The target is the sensor protein FixL.

Target sequence: MQTAIDFQQLANAIGDAIIISDAGGRITFWNPAAERMFGFTQSEALGQSLDLIIPERLRGRHWDGYHKTMATGETRYGNDVLRVPAVDKNGRSMSIAFTVALLHSPQNELSGIVAVIRDETTRFQEDRLLRKRLAELEASAGA

Starting minibinder sequence: SEEDKEISEEELAKLKYFYEVFLIAARFIDTPEAKEAAKRYKEKVAKKGLSKQEKRRALRAFLKEYAKIVLKLIDKKPELFELEDEILEMASL

In silico complex, binder last:
């Protein structure tokens, strides 16, 4: 006997952000963790461009990669974790780690991309501070 | 010229920080151009008779050159995306 899985409840319960975007890059799913992480409510995010969370200087690279993925049906990164800057609703800089998967319609046409996202801002800031501290010590010791 | 100005201890600390950024980038950049830039820098600072300031200026020039090489490749190096702001600063040294 097998209990049916409520996949919407699963996606809504997960502590990492889950964002789905369609072939044109418009947001079609935005879970509660994405609301907490980025500050946009579901109603604010649905139908909007992924530009909501992408720093302006990186949007060109992002869209080039997005459209190439949609045209080819393949990602450059497979299941690899990507680490990139992001921004929240208030303009706060973030560092995020994420994986992507391709979604297909019942007709096996590429219909969208799902991203699972973890906020790594604290890790990035701590690593940066450690590197700055090391550089300061090395400058004073070996100047 | 601006390149001949004395590099302060504060500026040296900034260059040392950018050197750490270079070390990270070097883990993911394996082109002949990048390797040759690093080799030229190491050979230059190994010469006898260089003053402290000459070594500091060589470090700055190297970091600037290396950052420009990385930026030409950055779209293909997702491991470096979160450091791109630092690399842009390095290219402006």
């Amino acid at each position: 006997m097998q209990t049916a899985i409520d996949f919407q409840q699963l996606a809504n319960a997960i502590g990492d952000a889950i964002i789905i975007s369609d072939a044109g890059g418009r947001i079609t799913f935005w879970n509660p963790a994405a609301e907490r992480m980025f500050g946009f409510t579901q109603s604010e995010a649905l139908g909007q461009s992924l530009d909501l969370i992408i720093p302006e200087r990186l949007r060109g690279r992002h869209w080039d990669g997005y459209h190439k993925t949609m045209a080819t049906g393949e990602t450059r990164y497979g299941n690899d974790v990507l680490r990139v800057p992001a921004v929240d609703k208030n303009g706060r800089s973030m560092s995020i780690a994420f994986t992507v998967a391709l979604l297909h319609s019942p007709q096996n046409e590429l219909s969208g991309i799902v991203a699972v996202i973890r906020d790594e801002t604290t890790r990035f800031q701590e690593d940066r501070l450690l590197r700055k501290r090391l550089a300061e010590l090395e400058a004073s010791a070996g100047a | 010229s601006e390149e001949d100005k004395e590099i302060s201890e504060e500026e040296l600390a900034k260059l040392k920080y950018f050197y750490e950024v270079f070390l990270i980038a070097a883990r993911f950049i394996d082109t002949p151009e990048a390797k040759e830039a690093a080799k030229r820098y190491k050979e230059k600072v190994a010469k006898k008779g260089l003053s402290k300031q000459e070594k500091r200026r060589a470090l700055r020039a190297f970091l600037k050159e290396y950052a420009k090489i990385v930026l030409k490749l950055i779209d293909k190096k997702p491991e470096l995306f979160e450091l791109e702001d630092e690399i842009l600063e390095m290219a402006s040294l």

All structures and binding outcomes here are computed predictions, not laboratory measurements.

## Candidate 1: I74E

Under I74E, predicted binding to the target is worse than for the starting design, which remains the parent sequence. Binder Ile74, in helix 3, only grazes target Arg61. A glutamate might be expected to pair with that arginine, but the candidate cannot be placed reliably on the target, so the contacts do not explain the loss.

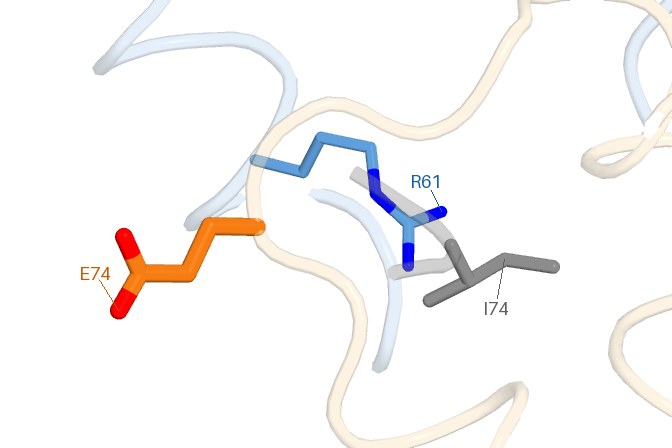
I74E near target Arg61, overlaid on the parent's pose, with the old side chain in gray, the new one in orange and the target in blue. Dashes in these pictures mark polar contacts in a single prediction; a bond that most other predictions lack is treated as absent in the text.

## Candidate 2: E82F

If the binder is changed by E82F, it is predicted to bind less strongly. Binder Glu82, in helix 4, lies against target Arg83, Val84 and Phe124, hydrogen-bonds to Ser95 and forms a salt bridge with Arg123. The phenylalanine's placement is uncertain, but its ring can supply neither polar interaction, which may account for the drop.

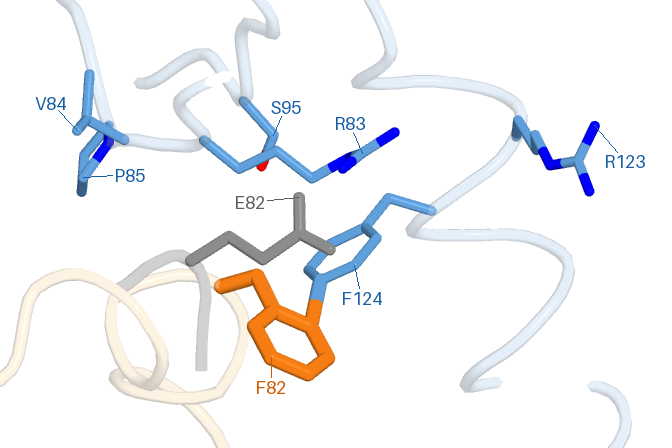
E82F among target Arg83, Val84, Ser95, Arg123 and Phe124.

## Candidate 3: E82K

With E82K in place, predicted binding falls. The change reverses the charge of a binder side chain that pairs with target Arg123 and hydrogen-bonds to Ser95. No dependable pose emerges; one possibility is that lysine's amine gives up these interactions without finding good replacements.

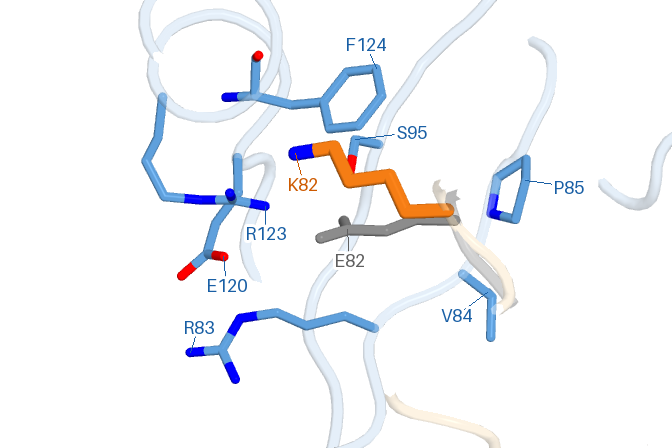
E82K overlaid on the parent's pose, with target Arg83, Ser95, Glu120, Arg123 and Phe124.

## Candidate 4: D75Q

For predicted binding, D75Q is harmful. Binder Asp75 sits in a loop, where it rests against target Arg61, forms a salt bridge with it and makes a backbone hydrogen bond to target Arg76. Glutamine is polar but neutral, so loss of the charge pair is a likely cause, although the new contacts cannot be assigned.

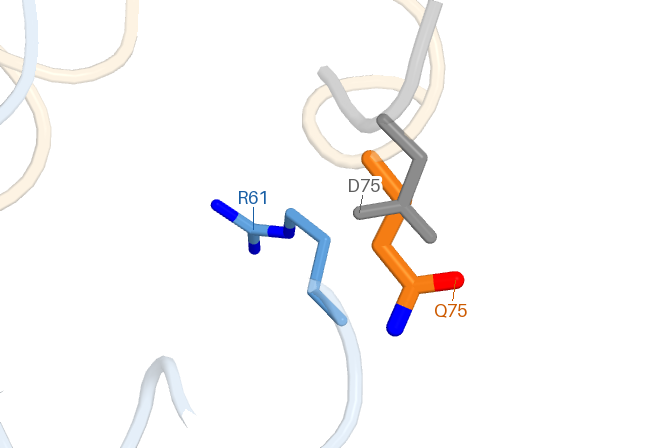
D75Q beside target Arg61.

## Candidate 5: L12S

L12S is predicted to destabilize the complex. Binder Leu12, in helix 1, covers target Ala139 and Ala143, whose methyl groups offer a small nonpolar surface. The candidate's pose is uncertain, but a short, polar serine would presumably cover that surface poorly.

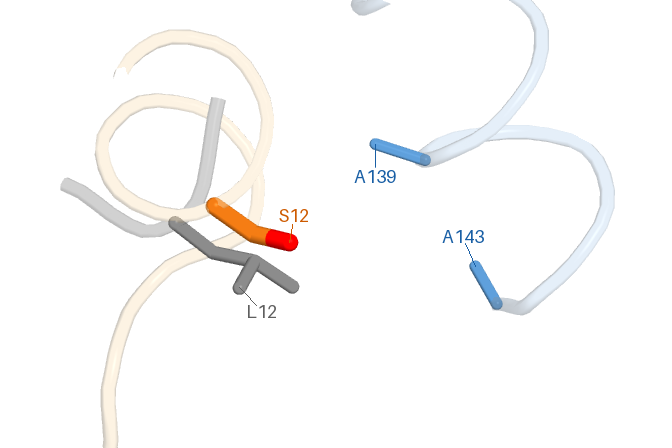
L12S beside target Ala139 and Ala143.

## Candidate 6: D75W

Under D75W, modelled binding is worse. Tryptophan puts a bulky, uncharged ring where binder Asp75 pairs with target Arg61, and the complex has no reliable arrangement. Glutamine and tryptophan differ greatly in size and both fall short, which suggests that the negative charge matters here.

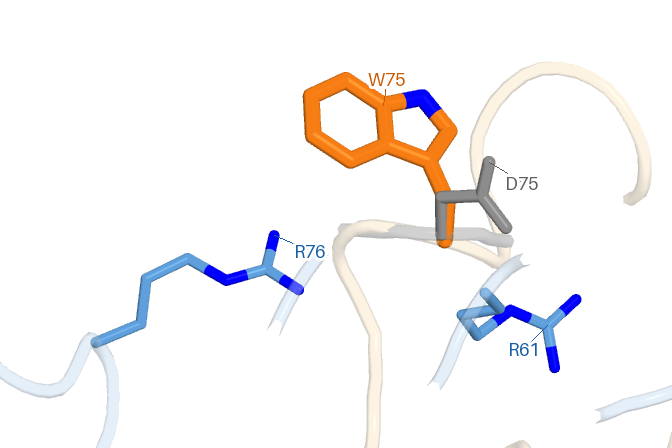
D75W overlaid on the parent's pose, with target Arg61 and Arg76.

## Candidate 7: F81V

With the change F81V, the binder is expected to hold the target less strongly. Binder Phe81, in helix 4, lays its ring against target Arg61 and Val84. Valine is also hydrophobic, but it is shorter and less suited to a helix. Lost reach is a plausible cause, with no trustworthy pose to confirm it.

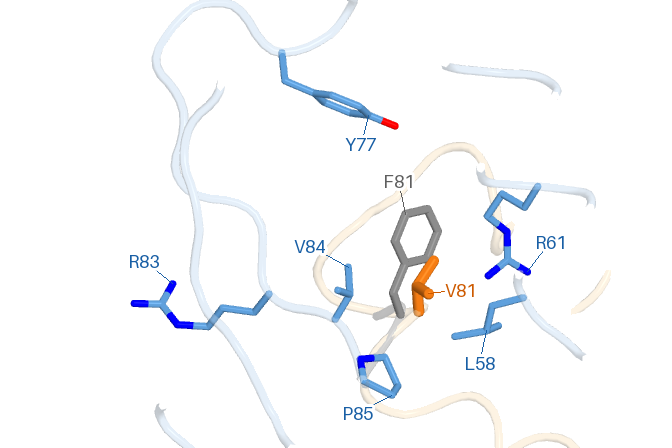
F81V overlaid on the parent's pose, with target Leu58, Arg61, Val84 and Pro85.

## Candidate 8: E9R

With E9R in place, predicted binding stays about level, and the change is not kept. Binder Glu9, in helix 1, makes only glancing contact with target Ala139 and Ala143. Where the arginine would sit is unclear, but so light a contact may explain why reversing the charge matters little.

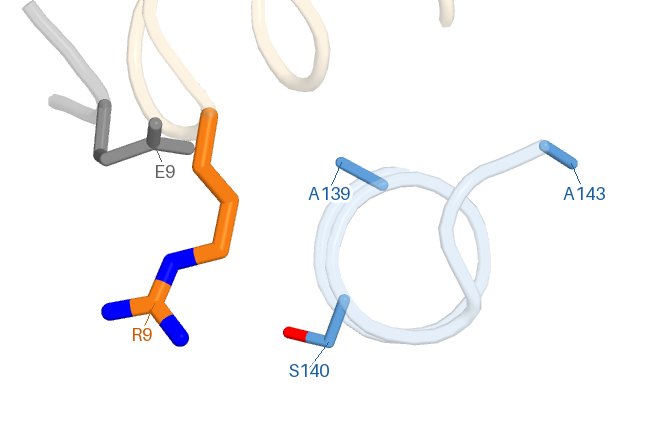
E9R near target Ala139, Ser140 and Ala143.

## Candidate 9: F81M

For computed binding, F81M is detrimental. Methionine replaces the binder's ring next to target Arg61 and Val84 with a flexible chain, whose contacts remain unresolved. Together with the valine result, this suggests that hydrophobicity alone is not enough and that a broad, flat side chain fits better.

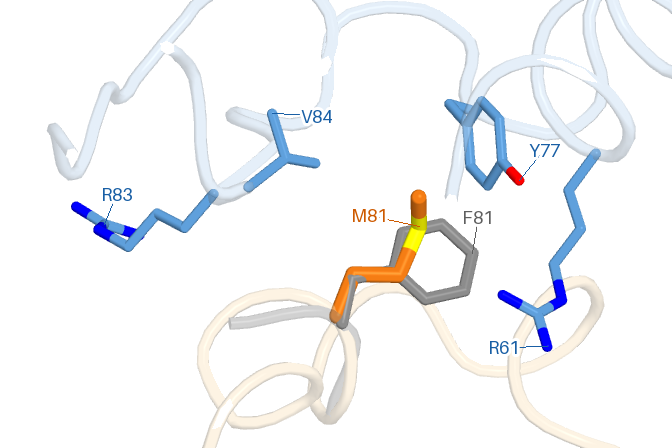
F81M among target Arg61, Tyr77, Arg83 and Val84.

## Candidate 10: P78E

The predicted outcome of P78E is a less stable complex. Binder Pro78, in helix 4, sits against target Tyr77, a common pairing of proline with an aromatic ring. Glutamate may cost both that packing and proline's backbone rigidity, though the modelled pose is too uncertain to tell.

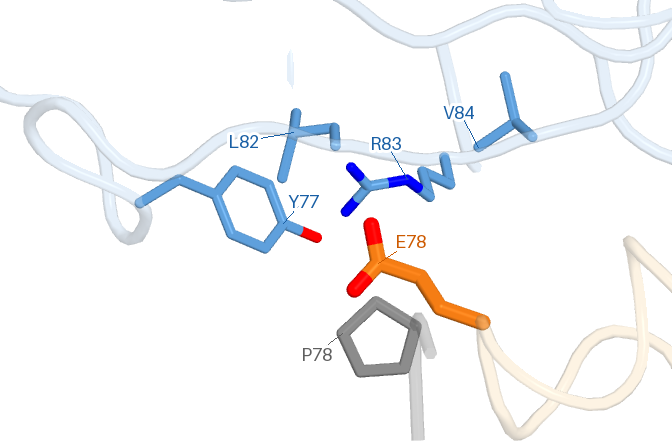
P78E near target Tyr77, Leu82, Arg83 and Val84.

## Candidate 11: E82V

Under E82V, binding is predicted to be worse, and the starting design is still the parent sequence. Valine cannot reproduce binder Glu82's hydrogen bond to target Ser95 or its salt bridge with Arg123. The candidate has no well-defined pose, but as with phenylalanine, the missing polar contacts are a reasonable explanation.

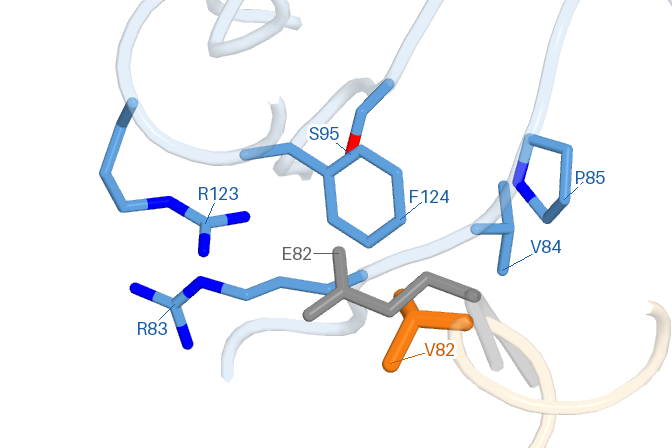
E82V overlaid on the parent's pose, with target Arg83, Val84, Ser95, Arg123 and Phe124.

## Candidate 12: F81W

If the binder carries F81W, it is predicted to bind more strongly, and this candidate becomes the parent sequence. Binder Trp81 keeps the phenylalanine's contacts with target Arg61 and Val84 and also reaches Leu58. The larger aromatic surface probably fills this site more fully, consistent with the losses for valine and methionine.

Elsewhere, binder Lys16 gains contact with target Ala143 and binder Glu82 with target Pro85, while binder Asp85 loses its salt bridge with target Arg57.

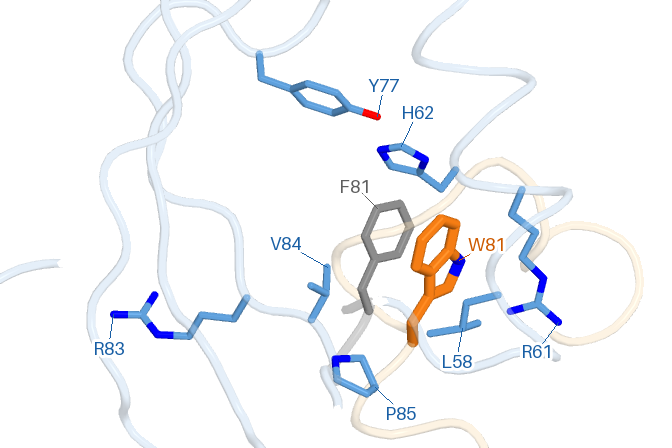
F81W among target Leu58, Arg61, His62, Tyr77, Val84 and Pro85.

## Candidate 13: E82R

With E82R in place, predicted binding rises, and the change joins F81W in the parent sequence. Before the change, binder Glu82 touches target Arg83, Val84, Pro85 and Phe124 and hydrogen-bonds to Ser95. Arginine keeps all of these except the Val84 contact and adds a backbone hydrogen bond to target Arg128. Binder Leu83 also picks up contact with target Phe124.

The gain comes despite the like charge of target Arg83 nearby. Arginine's long reach and flat, hydrogen-bonding end may outweigh the repulsion. Positive charge alone seems an unlikely cause given E82K, although that change is made on a different parent sequence.

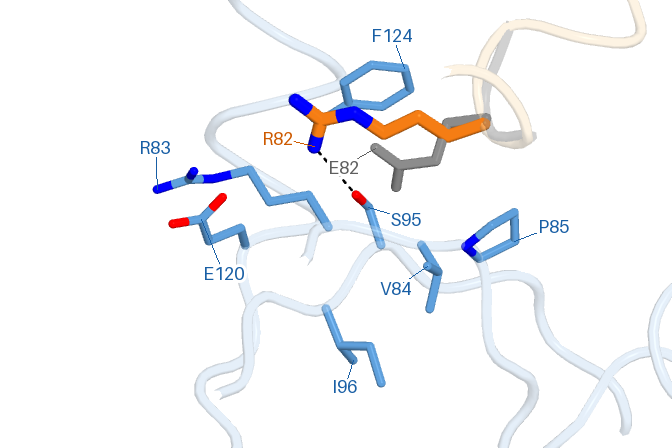
E82R among target Arg83, Pro85, Ser95, Glu120 and Phe124.

## Candidate 14: E84D

For predicted binding, E84D is very harmful, and it is not kept. Binder Glu84, in helix 4, forms a salt bridge with target Arg61. Aspartate retains it, bridges to target Arg57 as well, and lies against Arg57 and Leu58. Binder Ile74, Glu86 and Leu88 gain contacts with target Arg61, Arg128 and Arg57, respectively.

However, binder Trp81 loses target Leu58, and binder Lys16 loses target Ala135 and Glu138. The shorter side chain may draw the binder into a shifted position, trading valuable packing for less useful contacts.

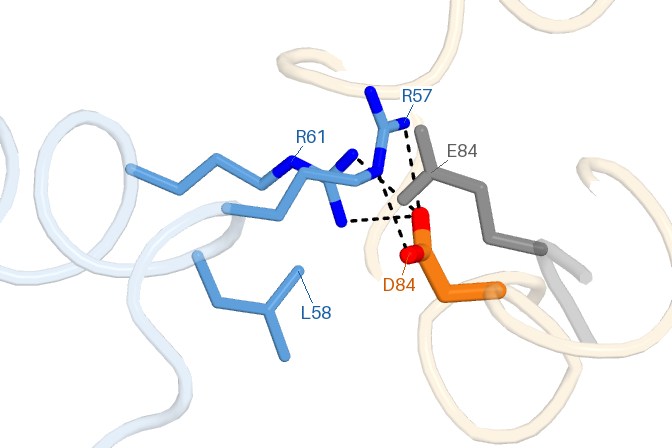
E84D beside target Arg57, Leu58 and Arg61.

## Candidate 15: I24D

I24D is predicted to stabilize the complex and is carried forward. In the parent sequence, binder Ile24 in helix 1 has no consistent contact with the target. Aspartate forms a salt bridge with target Arg131, and binder Tyr17 gains a hydrogen bond to target Arg128. The likely benefit is that an underused hydrophobic residue becomes a charge partner for an arginine-rich face of the target helix.

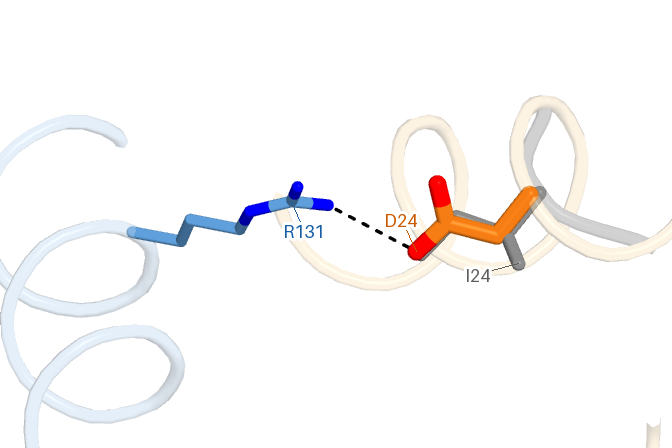
I24D beside target Arg131.

## Candidate 16: K16L

Under K16L, modelled binding is better, and the change enters the parent sequence. At this position in binder helix 1, lysine and leucine both lie against target Ala135, Glu138 and Ala139. Leucine probably suits the alanine surface better because it is nonpolar and less flexible.

Binder Leu12 also gains contact with target Ala143, and binder Lys52 gains a hydrogen bond to the backbone of target Gly142. A salt bridge between binder Arg82 and target Glu120 is lost.

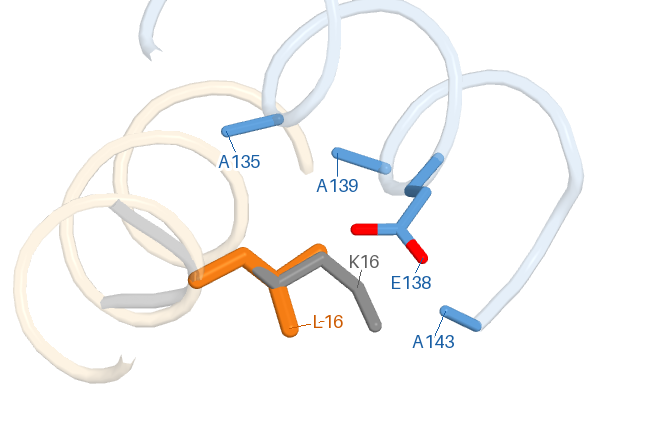
K16L beside target Ala135, Glu138, Ala139 and Ala143.

## Candidate 17: Y17Q

If the binder is changed by Y17Q, it is predicted to bind far less strongly. Binder Tyr17, in helix 1, hydrogen-bonds to target Arg128 and lies against Arg128, Arg131 and Lys132. Glutamine retains only the Lys132 contact. The ring appears to provide a platform for these long basic side chains that a small amide cannot match.

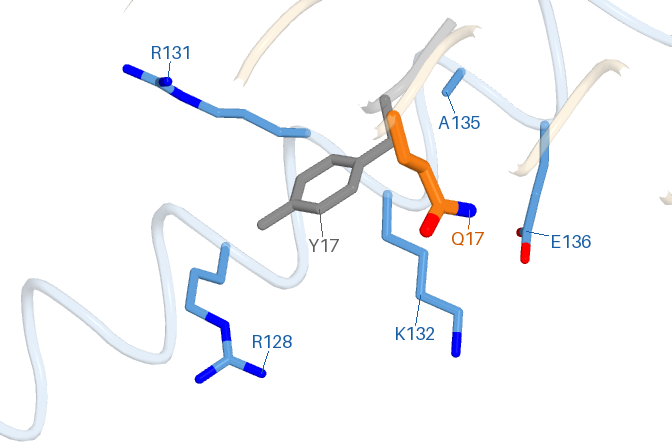
Y17Q among target Arg128, Arg131, Lys132, Ala135 and Glu136.

## Candidate 18: Y17K

With Y17K in place, predicted binding falls sharply, so the parent sequence keeps Tyr17. Lysine removes the ring and hydroxyl and brings a positive charge to a position facing target Arg128, Arg131 and Lys132. Lost packing and repulsion may both contribute, but there is no reliable pose to inspect.

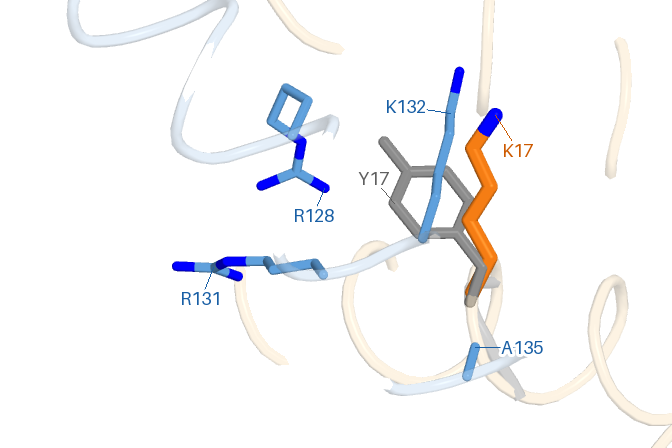
Y17K overlaid on the parent's pose, with target Arg128, Arg131, Lys132 and Ala135.

## Candidate 19: R82K

For predicted binding, R82K is severely harmful, and the parent sequence stands. Binder Lys82 touches only target Phe124, giving up arginine's contacts with target Arg83 and Pro85 and its hydrogen bond to Ser95. Binder Leu83 also loses target Phe124. Since the charge is unchanged, arginine's advantage probably lies in its shape and hydrogen bonding, which also fits the result for E82K.

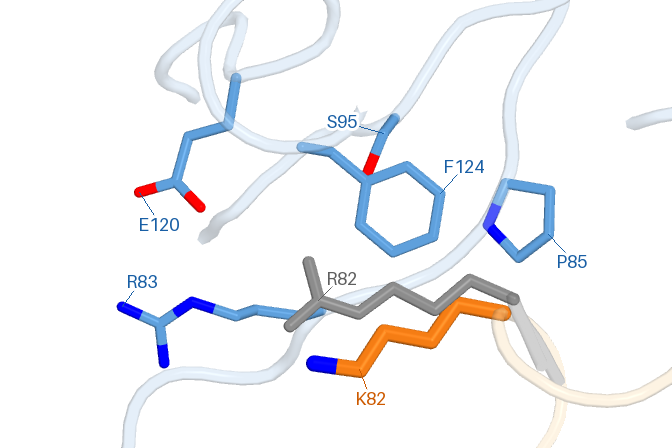
R82K among target Arg83, Pro85, Ser95, Glu120 and Phe124.

## The best design and what the predictions favor

The best design is candidate 16, which combines K16L, I24D, F81W and E82R. Its predicted binding is far better than the starting design's, and its interface is modelled with confidence.

Final sequence: SEEDKEISEEELAKLLYFYEVFLDAARFIDTPEAKEAAKRYKEKVAKKGLSKQEKRRALRAFLKEYAKIVLKLIDKKPELWRLEDEILEMASL

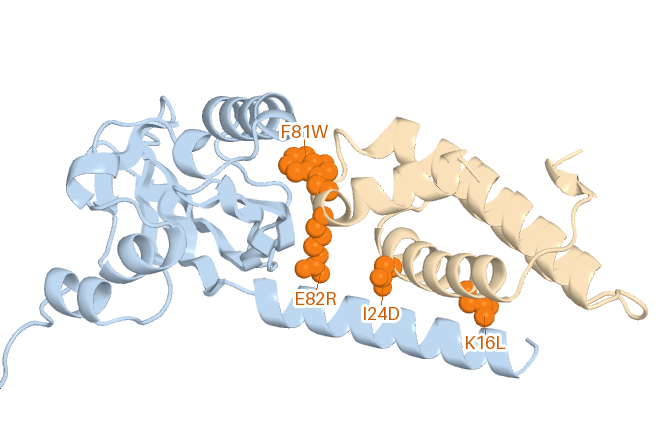
The whole final complex, with the target in pale blue, the binder in pale orange and the side chains changed by K16L, I24D, F81W and E82R as orange spheres.

Along binder helix 1, the predictions favor side chains that follow the changing chemistry of the target helix. Nonpolar Leu12 and Leu16 cover the surface formed by target Ala135, Ala139 and the nearby Ala143. The basic stretch of target Arg128, Arg131 and Lys132 is matched by the ring and hydroxyl of binder Tyr17 and by acidic Asp24. Binder Glu20 also pairs with target Arg131, though no candidate tests it.

In binder helix 4 and the loop before it, the predictions favor acidic Asp75 and Glu84 for target Arg61, and Pro78 for target Tyr77. Binder position 81 does best with a large aromatic, its tryptophan lying against target Leu58, Arg61 and Pro85 in the final model. Alongside that tryptophan, position 82 does best with arginine, which reaches target Ser95 while resting against Arg83, Pro85 and Phe124.

The predictions disfavor a small polar residue at binder position 12, loss of the ring at 17, 78 or 81, a neutral residue at 75, glutamate at 74, and phenylalanine or valine at 82. They also argue against treating like charges as interchangeable: aspartate for Glu84 and lysine for Arg82 both keep the charge, and both bring large losses in predicted binding.